A minibinder against a bacterial DUF2007 domain-containing protein

The starting design was a helical minibinder of 76 residues, modelled with its third and fourth helices lying against a bacterial DUF2007 domain-containing protein. All structures and binding effects described here were predicted by computation, and none was measured.

Target sequence: MALVKPETFDDKEVTMVYVVGRLSEGKRVEQILSAKAIDYAVDIEPYQSRLLGILPVKHEGIGFYVLSAQVDFCRRVLREAGLVQGLVEEDRD

Starting binder sequence: QHERKANSEYAESEKYRKYFRKFRDAYEQFKKENPDADFDDFFSVILKDEKRYPDLDKSEIVYILFSLYDVVMAEQ

Co-folded model of the target and the binder:
């Protein structure tokens, strides 16, 4: 597992690449990043889902952070694995 | 040999072992009381009770729950 605390990134800038509302979905992200030996950090994030497709419901989710220099690679890896629903920002920094 | 295991020091810590056992025992009780619930329901319960674990930060909770998830799924 390549989960690190944010301090482990040596003052380098980090960027959130993926957010999930369920731990089971987060596990898929974790497995893919770990299989590629990508270091990542997680934190609990505000998350919004929709009740009945309409009403916003706020709860806590899991945000995945990687080094900003690796963000484009991480997005590609996740997209190729079919993980697109929680993918954060395309081609922006 | 090249990669530093980013969380290897934490995974070997007494803090991690203590809380992994606590979360595992809590999950077993949760399933006994809620046999139709899944691990995501347990995750929600742990987050609502986070003040019971004052020396864990939220990233540590997620790490332990990911590890517990692996153990639980391997038993199925």
């Amino acid at each position: 597992m390549a989960l690190v605390k944010p301090e482990t990134f040596d003052d380098k800038e980090v960027t959130m690449v993926y957010v999930v509302g369920r731990l089971s979905e987060g596990k898929r992200v974790e497995q893919i990043l770990s299989a590629k030996a990508i270091d990542y950090a997680v934190d609990i994030e505000p998350y919004q889902s929709r009740l009945l497709g309409i009403l916003p419901v706020k709860h806590e989710g899991i945000g995945f952070y990687v080094l900003s220099a690796q963000v484009d690679f991480c997005r590609r890896v996740l997209r190729e694995a079919g993980l697109v629903q929680g993918l954060v920002e395309e081609d922006r920094d | 040999q090249h990669e530093r295991k980013a969380n290897s020091e934490y995974a070997e810590s007494e803090k991690y072992r203590k809380y992994f056992r606590k979360f595992r025992d809590a999950y077993e009780q949760f399933k006994k009381e809620n046999p139709d619930a899944d691990f995501d329901d347990f995750f929600s319960v742990i987050l609502k009770d986070e003040k019971r674990y004052p020396d864990l930060d939220k990233s540590e909770i997620v790490y332990i729950l990911f590890s517990l998830y692996d153990v639980v799924m391997a038993e199925q």

The binder's F39, F43, L65, F66 and Y69 gathered around L23 in a target helix, while its L47 and V62 covered a patch of target strands that included I44. Binder D40 hydrogen-bonded to the start of that helix, and binder K58 and D70 formed salt bridges with target E60 and K27, respectively. Each candidate was compared with the parent sequence, the leading design at the time.

Scoring D70T suggested poorer binding to the target. Binder D70 had paired with target K27, which the neutral threonine only grazed. The binder also moved, and its D40 lost its hydrogen bonds to target S24. The missing charge pair was a likely cause, and the edit was dropped.

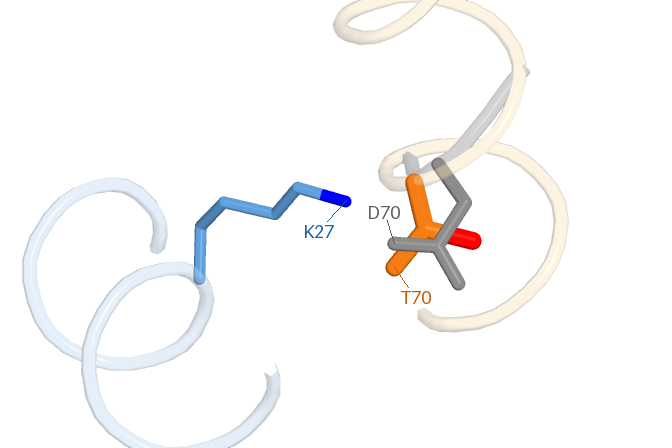
D70T beside target K27, with the old binder overlaid on the new pose, the old side chain gray, the new one orange and the target blue. Only one of the repeated predictions is pictured each time, with dashes for its possible hydrogen bonds; the text follows the consensus of the predictions, so the two can differ.

Next came N7M, E60D and S67Y, with which predicted binding held. Binder positions 7 and 67 lost their contacts with target M1, and position 60 stayed clear of the target. New contacts from binder Y10 and Y63 to target K5 and V4 may have offset the losses. The parent sequence was retained.

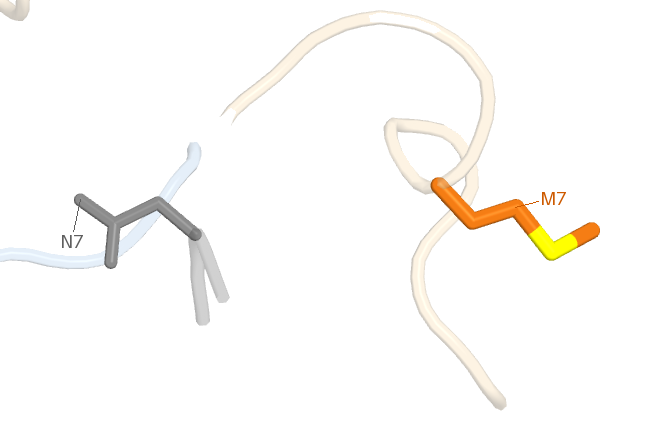
N7M with the old binder overlaid on the new pose and no target residue near enough to draw.

For D40S, D57E and L65V, the computed verdict was a loss. No reliable binding arrangement emerged, and the edits were discarded. Binder D40 had hydrogen-bonded to target L23 and S24, L65 had rested against L23, and D57 had only brushed K5. Shortening the first two side chains could have loosened the hold on the target helix, though neither edit was tested alone.

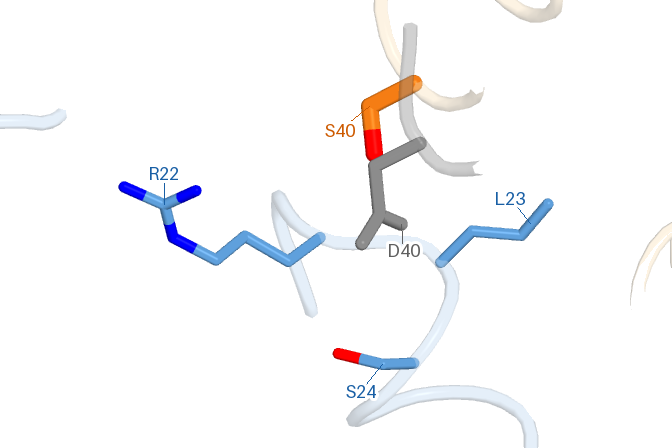
D40S with target R22, L23 and S24.

Computed binding was weaker for D40S, E60M and Y63W. The model again could not place the binder with certainty, and the candidate was set aside. Binder Y63 had lain against target M1 and L3, whereas E60 had no lasting contact. The recurrence of D40S cast suspicion on the serine, but the bulkier tryptophan might also have interfered.

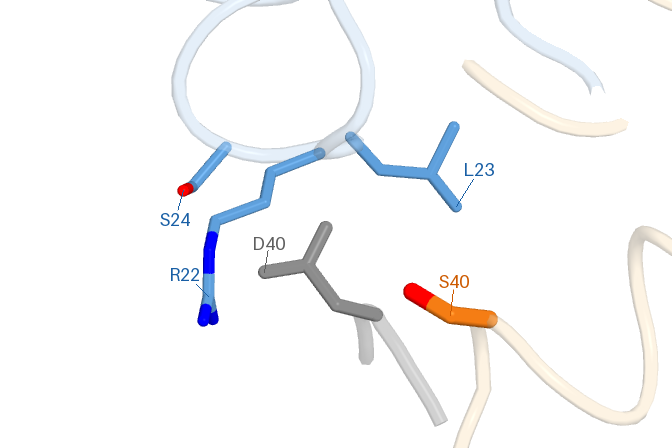
D40S near target residues R22, L23 and S24.

The E3S and S67A form of the binder was predicted to grip the target about as tightly as before. Where the glutamate had made no stable contact, binder S3 touched target V4 and T8 and hydrogen-bonded to D39. Binder A67 gave up a faint contact with target M1. These peripheral changes brought no net benefit and were not kept.

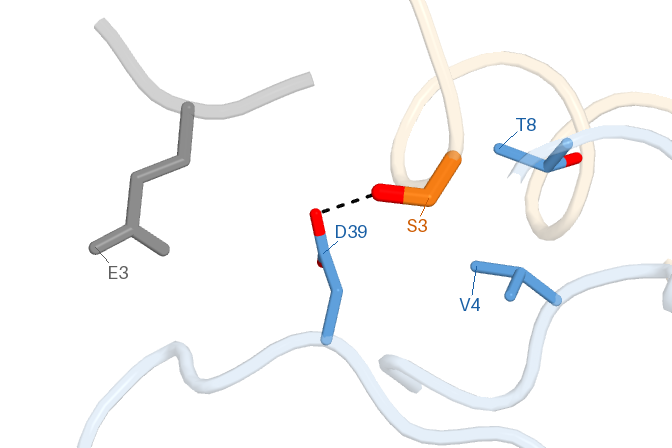
E3S with target V4, T8 and D39, the old binder overlaid on the new pose.

The pairing of E3Q and K58G strengthened the predicted interaction. Binder position 3 stayed out of steady contact, while G58 surrendered the lysine's salt bridge to target E60 and most of its contact with I44. The backbone of neighboring binder S59 gained a hydrogen bond to target D43, so removing the long side chain may have let the helix settle against the strand. Both edits entered the parent sequence.

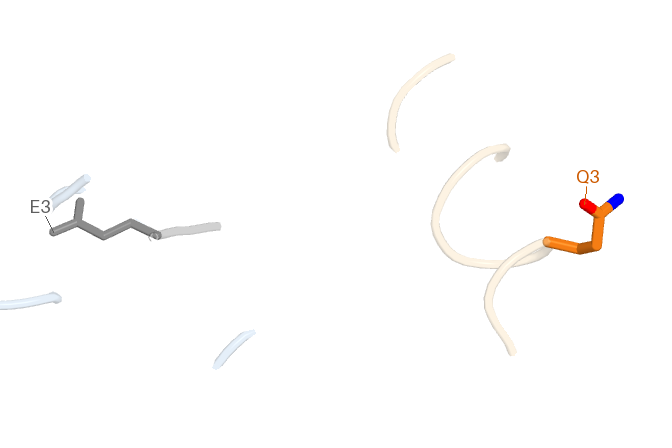
E3Q with the old binder overlaid on the new pose and no target residue within drawing range.

Scoring D40N with S59L pointed to poorer binding. Binder N40 kept the hydrogen bonds to the backbone of target L23 and S24, but lost the aspartate's salt bridge to R22 and its bond to the S24 side chain. Binder L59 touched target K5 and P6 without retaining the backbone bond to D43. Either loss could have mattered, and neither edit was adopted.

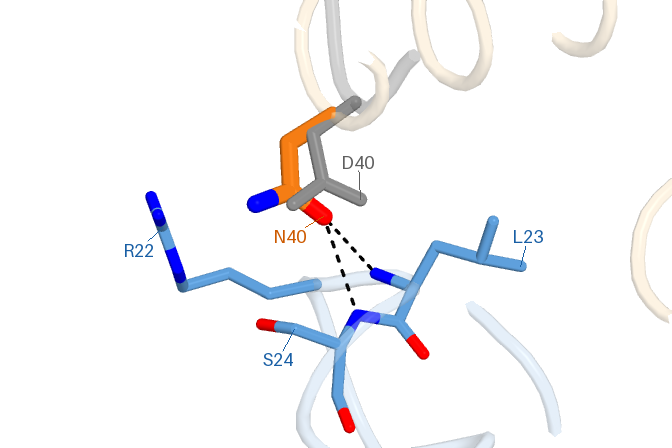
D40N with target R22, L23 and S24.

With L47I and V62I, modelled binding improved. Binder I47 met target I44 and E60, as the leucine had. Binder I62 kept the valine's contacts with target V42, I44 and I62 and also reached D43. Its extra carbon plausibly filled this largely hydrophobic patch better, although the binder's S59 lost its bond to target D43. Both edits were carried forward.

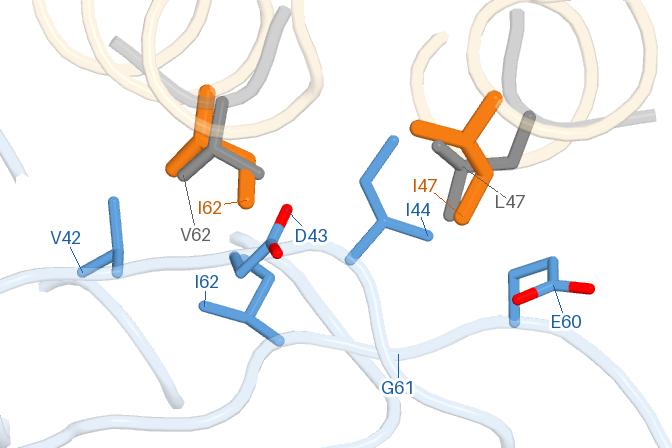
V62I and L47I against target V42, D43, I44, E60, G61 and I62.

The predicted verdict on L65Y was a large loss. The tyrosine still touched target L23, but binder Y10, F43 and S59 lost contacts with target K5, R22 and P6, respectively. A large ring with a polar tip may have fitted poorly in the leucine's space and disturbed the surrounding interface. The leucine stayed.

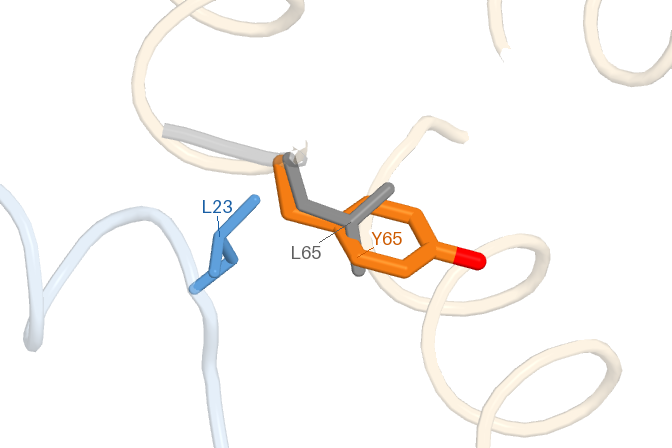
L65Y beside target L23.

For F39L, L65H and Y69N, the computation gave much weaker binding. No dependable complex was found, and the edits were rejected. All three original binder residues had touched target L23, with Y69 also covering S24 and K27. Shrinking one and making the others more polar probably eroded the hydrophobic enclosure of L23, although their separate effects were unknown.

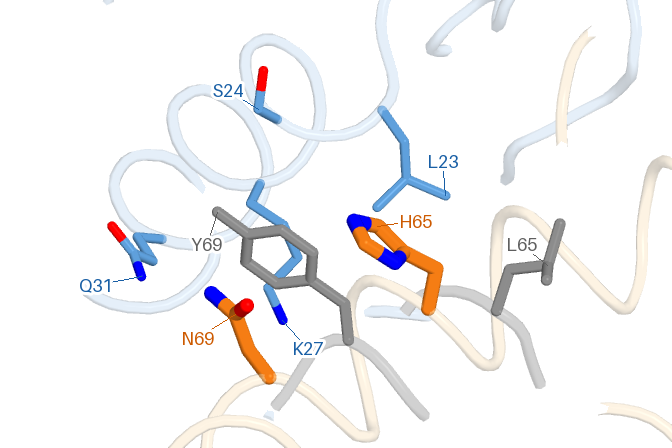
Y69N and L65H, overlaid on the earlier design's pose, with target L23, S24, K27 and Q31.

The D40S and Y69L form was predicted to grip the target far less tightly. It had no well-defined placement and was not pursued. Serine lacked the charge with which binder D40 engaged target R22, and leucine lacked the broad ring that binder Y69 laid over target L23, S24 and K27. Together they may have undermined the hold on that helix.

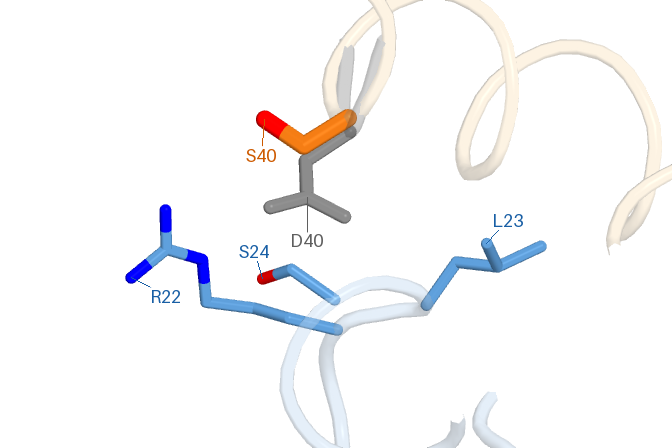
D40S, overlaid on the earlier design's pose, with target R22, L23 and S24.

The combination of R4I, F43L and I62M weakened the modelled interaction. Binder position 4 lost contact with target M1, while M62 touched the same residues as the isoleucine. Binder L43 retained target L23 but no longer reached R22 or I62, suggesting that the phenylalanine ring had usefully spanned helix and strand. The parent sequence stood.

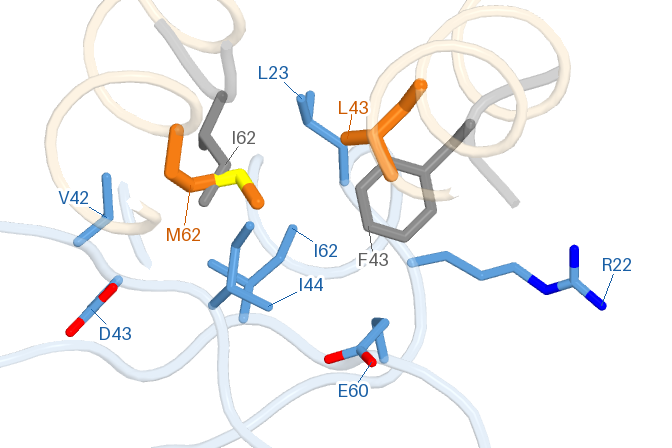
I62M and F43L with target R22, L23, V42, D43, I44, E60 and I62.

Scoring E12R, Y19F and E50K suggested better binding. Binder positions 12 and 19 had no steady target contact before or after. At position 50, a glutamate that had scarcely met target I44 became a lysine paired with target E60. Charge complementarity was the most visible explanation, though the other edits could have acted indirectly. All three joined the parent sequence.

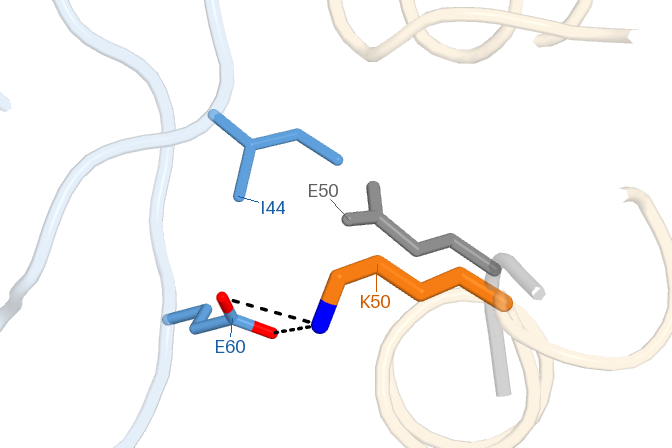
E50K with target I44 and E60.

Under D38Q, F43N and D70Q, predicted binding worsened. Binder Q38 lost a light contact with target R22, N43 kept target L23 but lost I62, and Q70 could not maintain the salt bridge to K27. The binder shifted as well. The result echoed the earlier losses at positions 43 and 70 without singling out either, and the edits were abandoned.

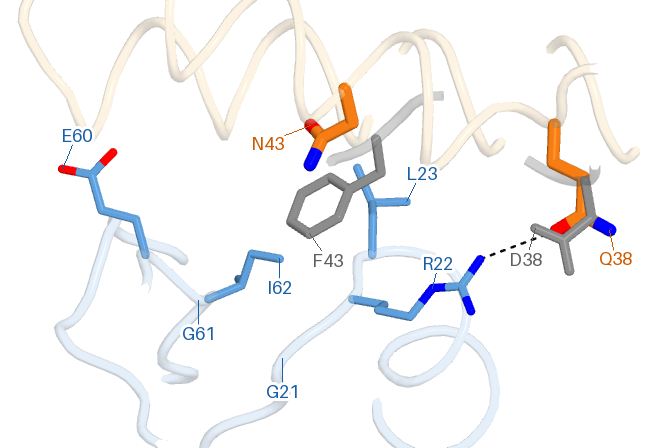
F43N and D38Q with target G21, R22, L23, E60, G61 and I62.

For F66G, the computed verdict was a gain. The phenylalanine had touched target L23, G26, K27, E30, I62 and F64, whereas the glycine offered only a backbone hydrogen bond to K27. Binder Q3, Y10 and I47 gained contacts with target Y40, L3 and G61, respectively, although binder K50 lost its salt bridge. The ring may have obstructed a better overall fit despite its extensive contacts. The glycine became part of the parent sequence.

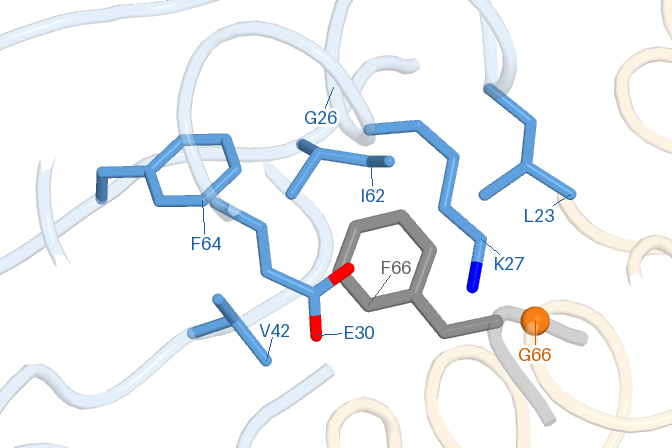
F66G with target L23, G26, K27, E30, V42, I62 and F64.

Computed binding was essentially unaltered by S59N. Like the serine, binder N59 hydrogen-bonded to the backbone of target L3 and touched K5, and it added packing against L3 and V42. Either small polar residue seemed to serve, and the serine was retained.

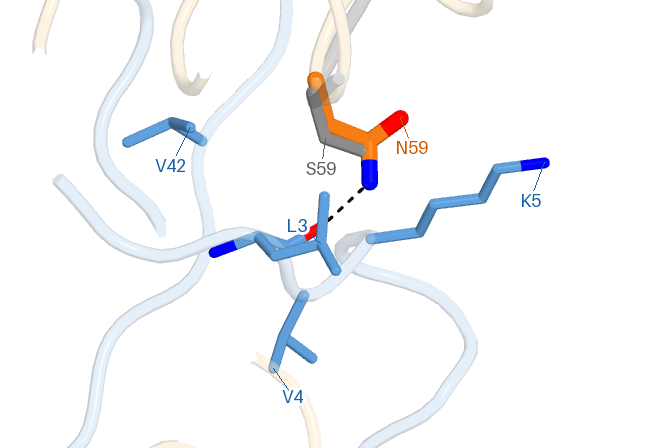
S59N with target L3, V4, K5 and V42.

The I62V form was predicted to grip the target less tightly. Binder V62 kept target V42 and I62 but lost M1, D43 and I44. This lone reversal supported the idea that the isoleucine's extra carbon helped fill the site, and the edit was dropped.

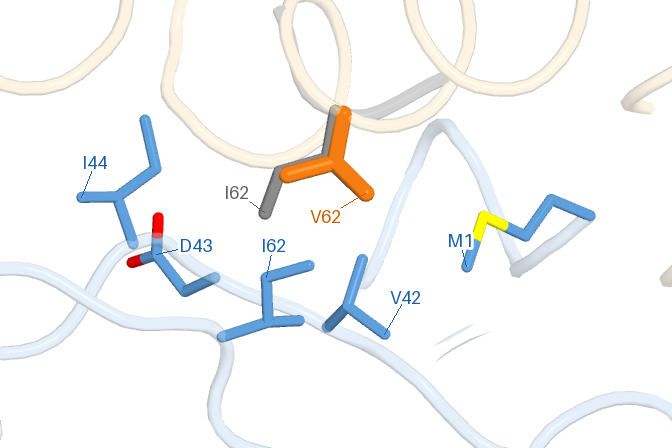
I62V with target M1, V42, D43, I44 and I62.

Together, G58D and E60D greatly weakened the predicted interaction. Where the glycine had hardly touched the target, binder D58 met I44 and brought a negative charge close to D43. Binder D60 traded a faint contact with target L3 for a salt bridge to K5, but the binder moved and its Q3 and N7 lost hydrogen bonds to the target backbone. Since E60D had appeared in an earlier neutral candidate, repulsion or crowding at position 58 seemed the likelier cause. Neither edit was kept.

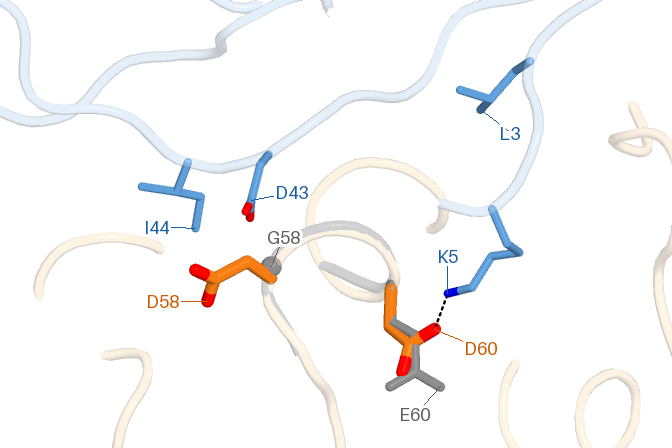
G58D and E60D with target L3, K5, D43 and I44.

Scoring D40Y with S59W suggested far poorer binding. The model found no trustworthy arrangement, and the parent sequence remained. Binder D40 had bonded to target R22, L23 and S24, and binder S59 to the backbone of L3. Large aromatic rings probably suited these close polar contacts badly, though their effects could not be separated.

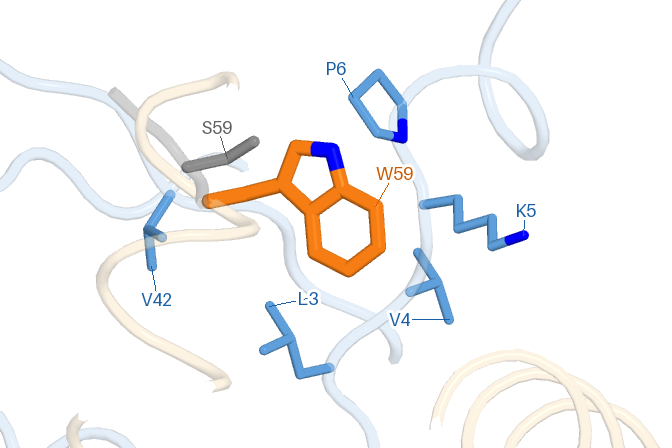
S59W with target L3, V4, K5, P6 and V42.

The best design overall carried E3Q, E12R, Y19F, L47I, E50K, K58G, V62I and F66G. It was predicted to bind far better than the starting design, with a confidently modelled interface.

Final binder sequence: QHQRKANSEYARSEKYRKFFRKFRDAYEQFKKENPDADFDDFFSVIIKDKKRYPDLDGSEIIYILGSLYDVVMAEQ

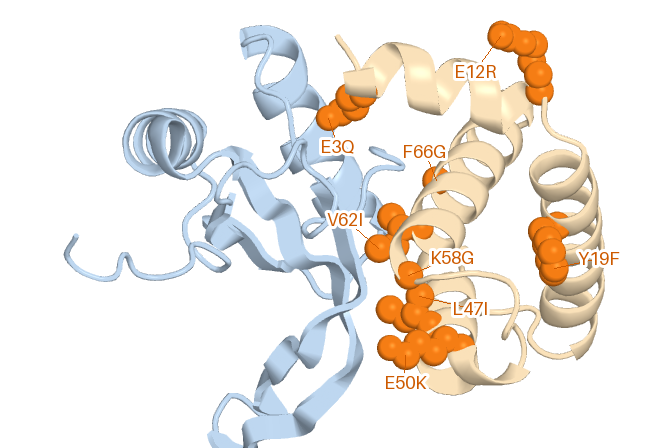
The final complex, with the target pale blue, the binder pale orange and the side chains that differ from the start as orange spheres.

The predictions favored a binder that held the target's helix and adjoining strands together. Around target L23, they favored aromatic residues at binder positions 39, 43 and 69, although these were only ever changed alongside other edits. Leucine was preferred to tyrosine at nearby position 65, even though it made no steady target contact in the final model. Over the strand patch around target I44, isoleucine was favored at position 62, accompanied by isoleucine at 47.

The favored charges were aspartate at binder position 40, bonding to target R22, L23 and S24, and aspartate at 70, facing target K27. Lysine at 50 arrived in an improved candidate, but its salt bridge did not persist. Binder Q3, N7, Y10, D57, Y63 and a small polar residue at 59 engaged the target's N-terminal stretch.

Elsewhere the predictions favored leaving room, with glycine at binder positions 58 and 66. They argued against an acid facing target D43, smaller or more polar replacements for the aromatics around target L23, and the removal of either key aspartate. Every candidate that replaced binder D40 was predicted to bind worse, while added contacts at the periphery gave no assurance of a gain.